The target was a Bacteroidota protein containing a class II aminoacyl-tRNA synthetase domain: MSNKPNTPKGMRDFLPHEVIRRNYIMDVIKTQFERFGFLPIETPSMERRDLLLGKYGDEGDRLVFKVLNSGKKVKADLDALKRGSISFWNSIAEKAMRYDLTVPLARFVVQHQNELSFPFKRYQMQPVWRADRPQHGRFQEFIQCDADSIGSDSILLELEFIQMIDAVFQI

The starting binder was a nanobody of 116 residues: QVQLVESGGGLVQPGGRLRLSCAASGFFRLTNATQWYRQSPGTERELVAAIRRIDGRTDYGDSVKGRFTISRDNAKTTVYLEMNSLKPEDTATYYCSADLLGEDYWGRGTQVTVSS

Predicted structure:
Amino acid sequence: MSNKPNTPKGMRDFLPHEVIRRNYIMDVIKTQFERFGFLPIETPSMERRDLLLGKYGDEGDRLVFKVLNSGKKVKADLDALKRGSISFWNSIAEKAMRYDLTVPLARFVVQHQNELSFPFKRYQMQPVWRADRPQHGRFQEFIQCDADSIGSDSILLELEFIQMIDAVFQI
Amino acid sequence: QVQLVESGGGLVQPGGRLRLSCAASGFFRLTNATQWYRQSPGTERELVAAIRRIDGRTDYGDSVKGRFTISRDNAKTTVYLEMNSLKPEDTATYYCSADLLGEDYWGRGTQVTVSS
């Protein structure tokens, strides 16, 4: 019974017809973003854990999927644990999965500011990960579609691909 | 990168109410969290309230829980602090702050005085 392979809790597969339908919807959204002058960027799925948490992030925050460092020995982890929980987490997980597209955008803008024209109008259509328990049909991995104009007061557009966009638009 | 300007302070009687506003500009919409702090002469600056952008989770200092409410209006790029049941010990300069990628940005502060 429980020996059958399955996806991790909160994650899902998409069948061919679900992918085709989702891609059609995403192309419609992309076309509208581009008609309003937004240009695409992509950022990596992982960001530095400290950037995702910021100064007021709780290291025990259940929102963020942390990514364990590879190859570290247990002894080094024990020394970090003696210095406190923050030192321990820093010693074992320097990266995390992005929980939104806003922190990546902030990092992108700061890093590339001299290469960008402002107001900077960008869209992103990429997956995000949130570790909190799924409620009301939310999944822990889903596509967000964000359009932002940085350096102006223009309308902020955020379209969240919640798990069942197929169910919403199937009719 | 983030500019913050507080307003709404003033003189109020004990038991009164005030609403502080923090008007933001620049990269405000990219910030992770925004907060209100306060400082009385001769004391350390203390956290009053914080609100996290992604999920709206709030946190309050023990002395203000149940009396103060922080909120964020992204359309107006403004952070509010509703202060009810004000006490003389709430007298302080109140500062708005924002966290962008782990860096703090601060306003100039607004004075709140609770006195008869």

The site on the target combined a largely nonpolar helical surface, including L105, A106 and V109, with a strand carrying D148 and I150 and a loop presenting K55 and Y56. The nanobody's CDR1 reached all of these, while CDR3 met the helix and loop, and CDR2 lay against target L63, Y99 and T102. Residues are numbered sequentially along each chain, without an antibody numbering scheme. Every structure and binding effect described here was computed, not measured.

The first variant carried D104G in CDR3, replacing an aspartate that packed against target K55 and formed a salt bridge with it. The predicted outcome was essentially no change in affinity, and the starting design remained the running best. Glycine made no lasting contact, and binder A33 lost its packing on target Y56. The salt bridge seemed dispensable, as exposed ion pairs often are.

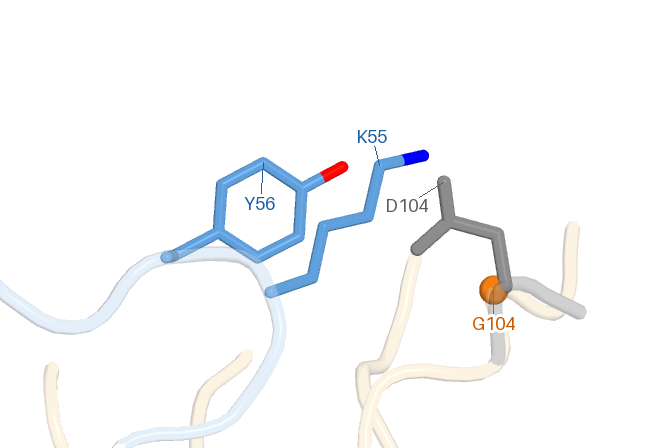
D104G beside target K55 and Y56, with the old side chain gray, the new one orange and target residues blue. These views use one predicted model apiece and draw its polar contacts as dashes; the text follows the consensus of the predictions, so the two can differ.

F27Y and N32K were made together in CDR1, where the phenylalanine had packed on target V109, F118 and I150 and the asparagine had hydrogen-bonded to the backbone of target L51. Computed against the running best, the pair was negative for binding. Tyrosine kept the same partners, and lysine bonded to the target backbone at L51 and L53 while touching V103. However, binder R52 lost its salt bridge to target D61, and binder D99 its backbone bond to target K55, which may have outweighed the local gains.

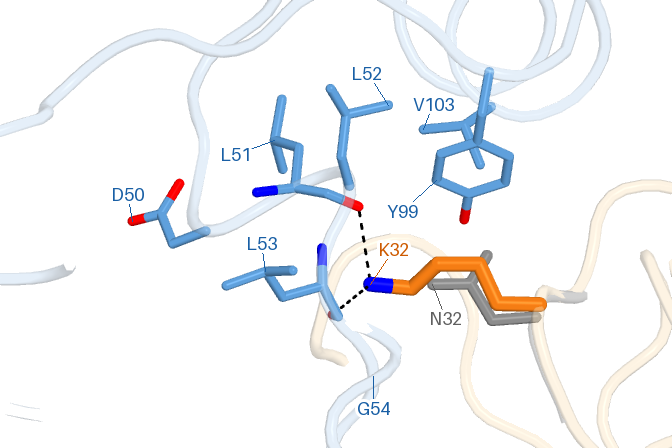
N32K beside target L51, L53 and V103.

The next variant combined L30N with R53H. The leucine, in CDR1, had rested on target L105, A106 and I150; the arginine, in CDR2, had paired with target D100 and touched T102. This variant was expected to bind far more weakly than the running best. It could not be placed reliably on the target. A polar amide on a nonpolar patch was one plausible cause, but the substitutions were not separated.

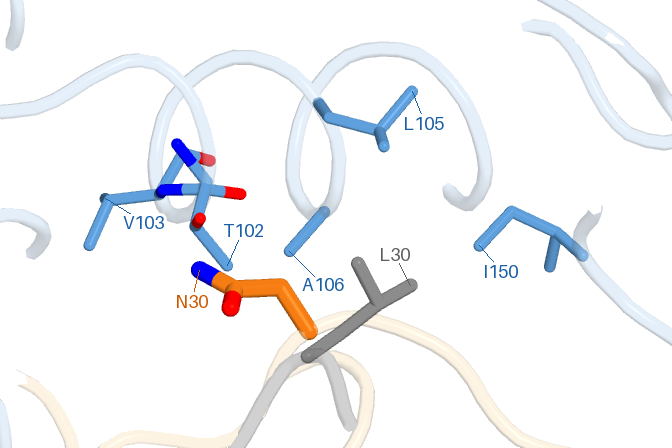
L30N, overlaid on the earlier pose, near target L105, A106 and I150.

D104Y put tyrosine in place of the aspartate paired with target K55. The prediction was a large loss of affinity. Tyrosine found no stable partner and the binder shifted, gaining some contacts but losing those from its A33 and Q35 to target Y56 and from its N32 to target L51. Since glycine had been tolerated, the ring's bulk was a likelier cause than the missing charge.

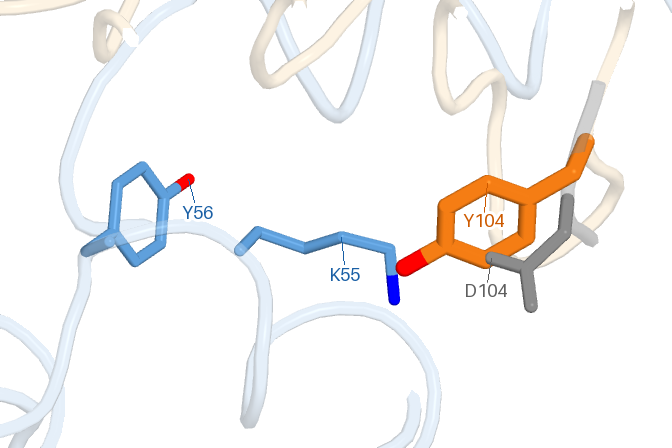
D104Y beside target K55 and Y56.

F27I was paired with D55G, exchanging the ring on target V109, F118 and I150 and removing a CDR2 aspartate that had no steady contact. The computed effect on binding was positive, and the variant became the running best. In an altered pose, isoleucine packed on target A106 and V109, while glycine only grazed target L63 and Y99. Binder R29 gained a salt bridge to target D148 and a backbone bond to target S149, and binder N32 added one to target L52. The salt bridges from binder R52 and R53 were lost, as was the packing of binder I54 on target D100. A smaller hydrophobe, a more flexible CDR2, or both may have let CDR1 settle more favorably.

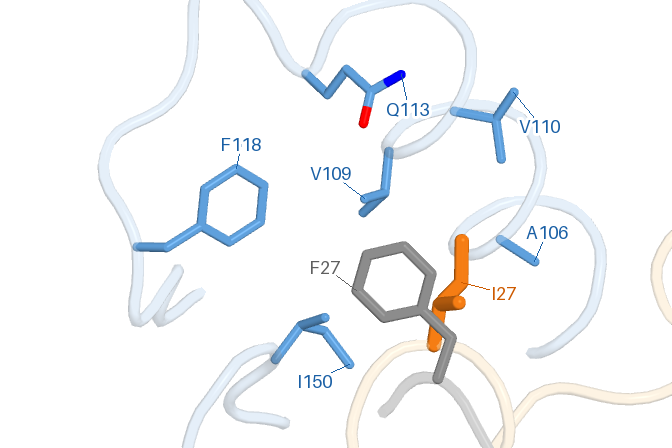
F27I among target A106, V109, F118 and I150.

On this new background, I54P replaced a CDR2 isoleucine lying against target L63, V64 and Y99. Much weaker binding was expected than for the running best. Proline held no contact, the binder moved, and its N32 came away from target L53. Both lost nonpolar packing and a constrained backbone could have contributed.

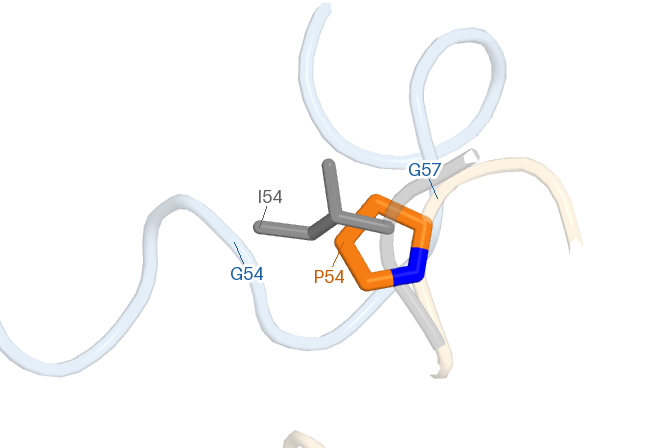
I54P near target G54 and G57, with the old binder overlaid on the new pose.

I54Q offered glutamine to the same patch of target L63, V64 and Y99. The predicted outcome was a steep drop in affinity, with no dependable binding arrangement. Glutamine lacks proline's backbone restriction, so the two results together suggested a need for isoleucine's hydrophobic packing.

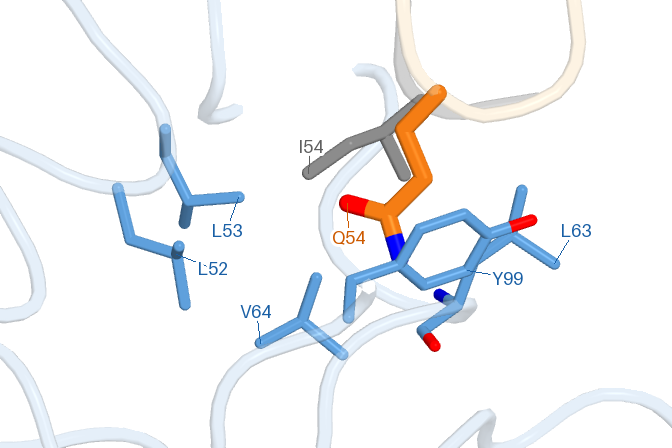
I54Q, overlaid on the earlier pose, near target L63, V64 and Y99.

D99Q and L101Y changed CDR3 together. The aspartate had contacted target G54 and K55, and the leucine had nestled among target L51, A106, R107 and V110. Computed against the running best, the result was strongly negative for binding. Glutamine preserved the backbone bond to target K55, but tyrosine reached only target L51 and R107, and binder I27 and N32 also lost contacts. The larger ring may have fitted the helix poorly, although D99Q could have shared the blame.

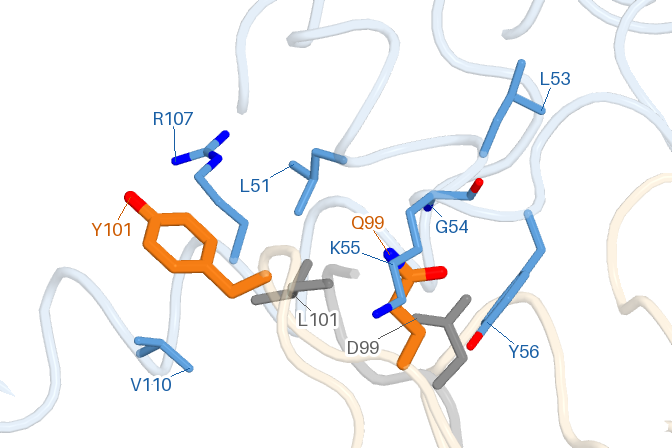
L101Y and D99Q beside target L51, K55, R107 and V110.

R53T shortened the arginine that now packed only on target T102. This variant was expected to bind much more weakly, and its position on the target was uncertain. That modest contact did not explain so large an effect.

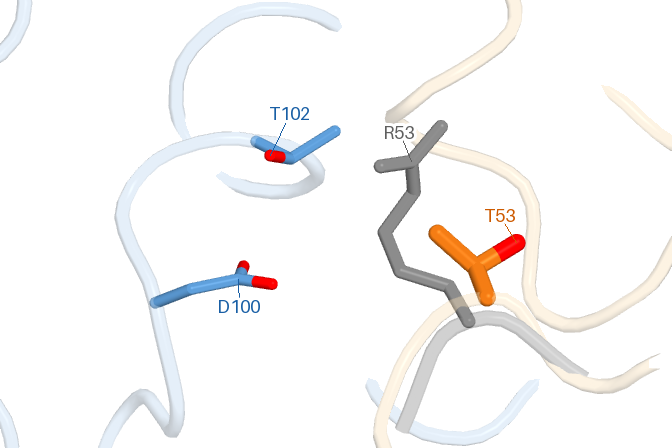
R53T, overlaid on the earlier pose, near target D100 and T102.

R52Y and I54S replaced an arginine that packed on target Y56 and bonded to its backbone, along with the isoleucine on target L63, V64 and Y99. A large loss of affinity was predicted, and no credible pose emerged. The small, polar serine fitted the pattern at position 54, but the tyrosine's share remained unknown.

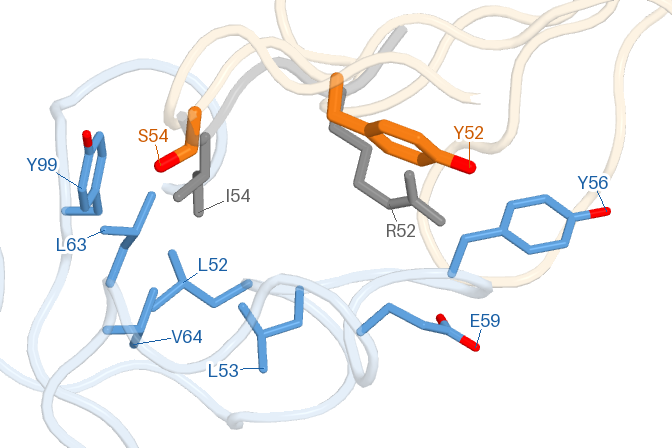
R52Y and I54S, overlaid on the earlier pose, near target Y56, L63 and Y99.

D104Y was then made in the background of F27I and D55G, where the aspartate still paired with target K55. The computed outcome was sharply negative for binding. This time the complex could not be modelled with confidence, again suggesting that the position accommodated a large ring poorly.

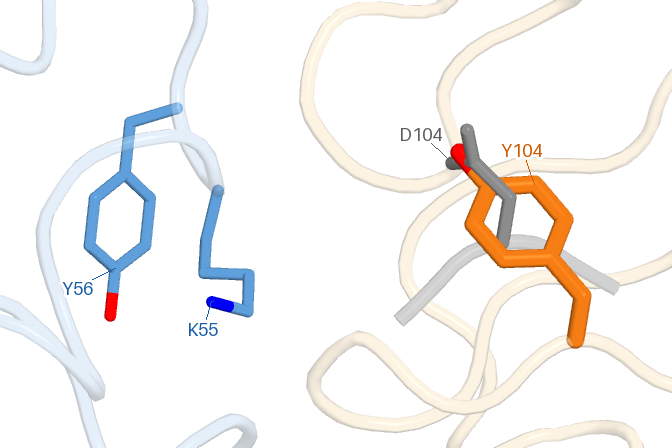
D104Y with target K55 and Y56.

A50L enlarged a CDR2 alanine that had no persistent contact with the target. The variant was expected to bind more strongly and became the running best. Leucine packed on target Y56, and binder D104 gained a hydrogen bond to that same residue. The longer side chain probably filled unused space beside the ring and helped hold it in place.

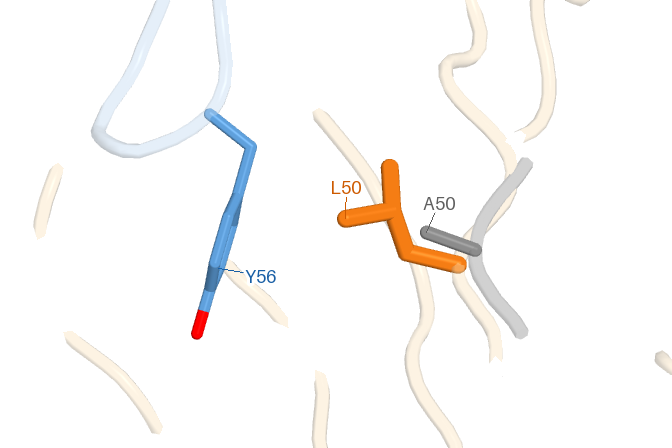
A50L beside target Y56.

With A50L retained, I27G and R29K removed the side chain on target A106 and V109 and exchanged the arginine bonded to target D148 and S149. The predicted outcome was a large loss of affinity, without a trustworthy pose. Glycine offers little packing surface, and lysine keeps arginine's charge but not its hydrogen-bonding geometry, so either could have been responsible.

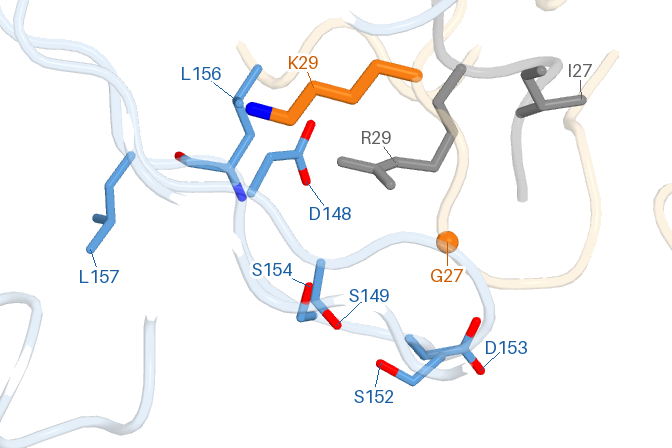
R29K and I27G, overlaid on the earlier pose, with target D148 and S149.

L30W introduced tryptophan where leucine fitted among target T102, L105, A106 and I150. Compared with the running best, it was computed to be very unfavorable for binding. No reliable placement was found, suggesting that the indole was too large despite its hydrophobicity.

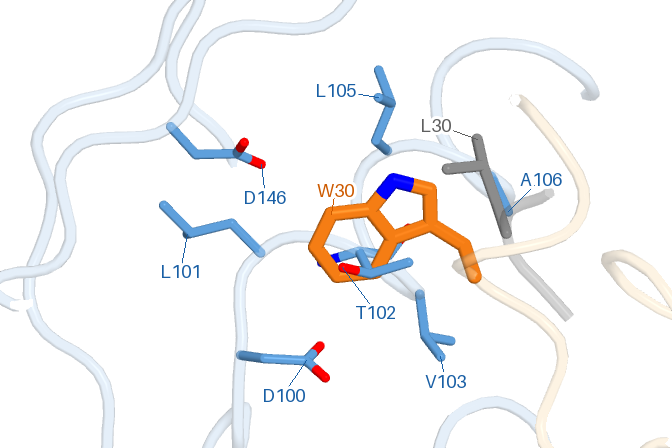
L30W, overlaid on the earlier pose, near target T102, L105 and A106.

L30E placed glutamate among those same target residues. Far weaker binding was expected, and the pose was again unresolved. Burying a carboxylate on a nonpolar surface near target D148 would probably be costly. Taken with L30W, this implied that both size and polarity mattered.

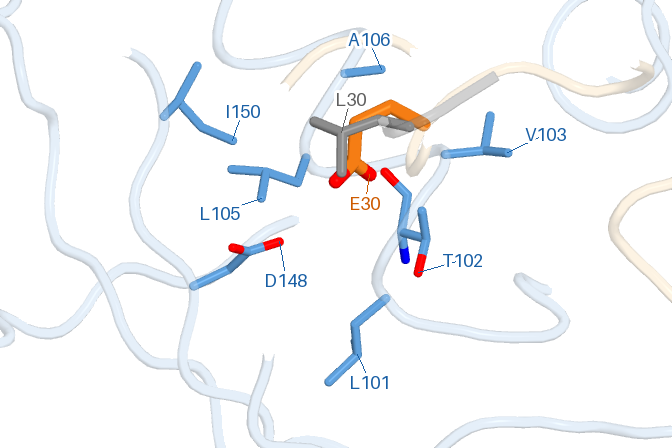
L30E, overlaid on the earlier pose, near target L105, D148 and I150.

L101F and D104F replaced the leucine on target L51, A106, R107 and V110 and the aspartate now bonded to target K55 and Y56. Predicted affinity fell steeply, and no contacts could be assigned with confidence. Aromatic residues had appeared at each position in earlier unfavorable variants, so crowding at either was plausible.

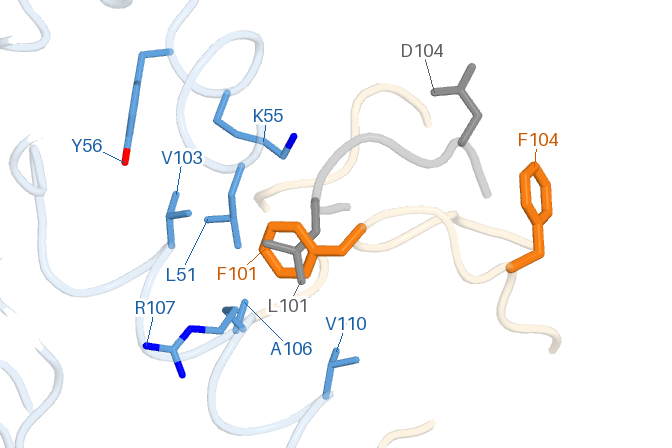
L101F and D104F with target L51, K55, Y56 and R107.

R29L exchanged the arginine that paired with target D148 and bonded to the backbone of target S149. The computed result was strongly negative for binding and left the pose uncertain. Leucine can make neither interaction, which suggested that these polar contacts helped anchor CDR1.

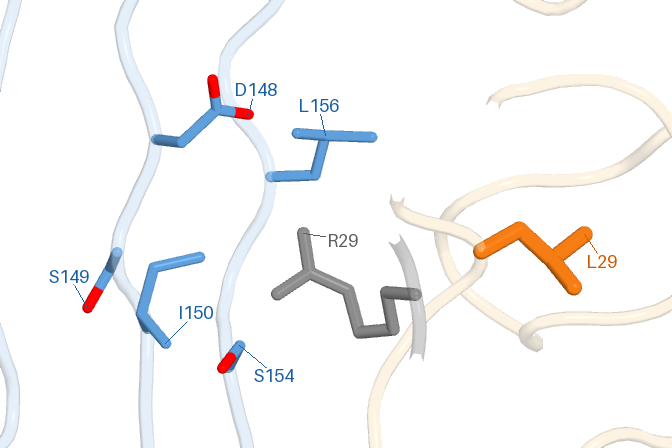
R29L beside target D148, S149 and I150.

N32D altered the asparagine that bonded to the target backbone at L51 and L52 and packed on L53 and G54. The variant was expected to bind far more weakly than the running best, and it yielded no convincing complex. Aspartate has nearly the same shape but cannot donate side-chain hydrogen bonds, so it probably faced backbone carbonyls with an unsatisfied charge.

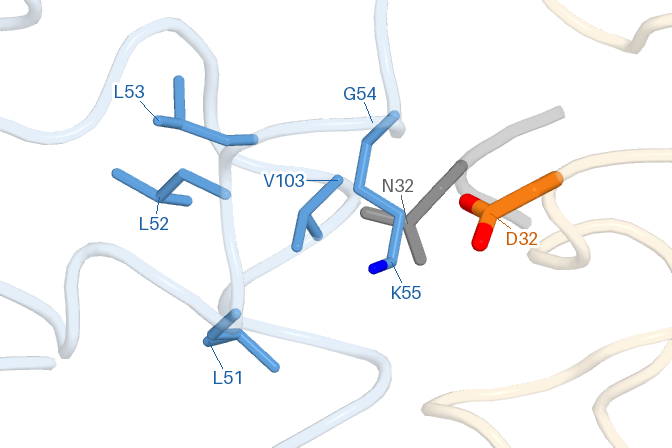
N32D beside target L51, L52, L53 and G54.

The best design overall carried F27I, A50L and D55G: QVQLVESGGGLVQPGGRLRLSCAASGIFRLTNATQWYRQSPGTERELVALIRRIGGRTDYGDSVKGRFTISRDNAKTTVYLEMNSLKPEDTATYYCSADLLGEDYWGRGTQVTVSS

Its predicted binding was far better than that of the starting design, and its interface was modelled with confidence.

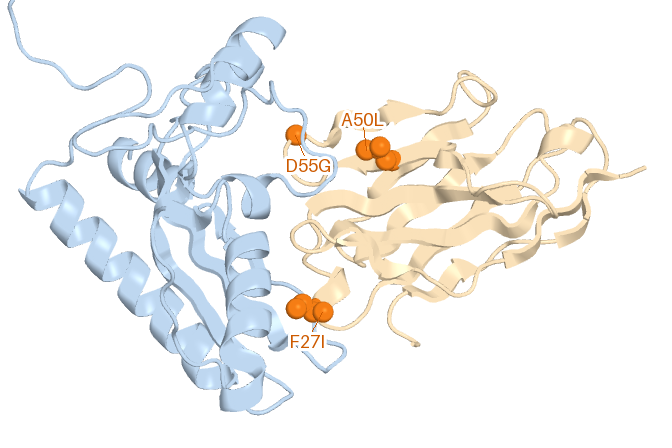
The final complex, with the target pale blue, the binder pale orange and the substituted side chains as orange spheres.

The predictions favored medium-sized aliphatic side chains on the target's nonpolar patches: binder I27, L30 and L101 along the helix around target A106, and binder I54 against target L63, V64 and Y99. They also favored enclosing target Y56, with binder L50 joining A33, Q35, Y37, D99 and D104. The preferred polar anchors were arginine at binder position 29, facing target D148, and a neutral amide at 32, facing the target backbone. Binder R52 and R57 paired with target D58 in the final model. Binder R53 was best retained, for unclear reasons, and binder G55 was assessed only alongside I27.

The changes to avoid, by the same predictions, were polar residues at binder positions 30 and 54, proline at 54, leucine at 29, aspartate at 32, and large rings at 30, 104 and possibly 101. Keeping every salt bridge appeared to matter less than matching each side chain's size and chemistry to the surface beneath it.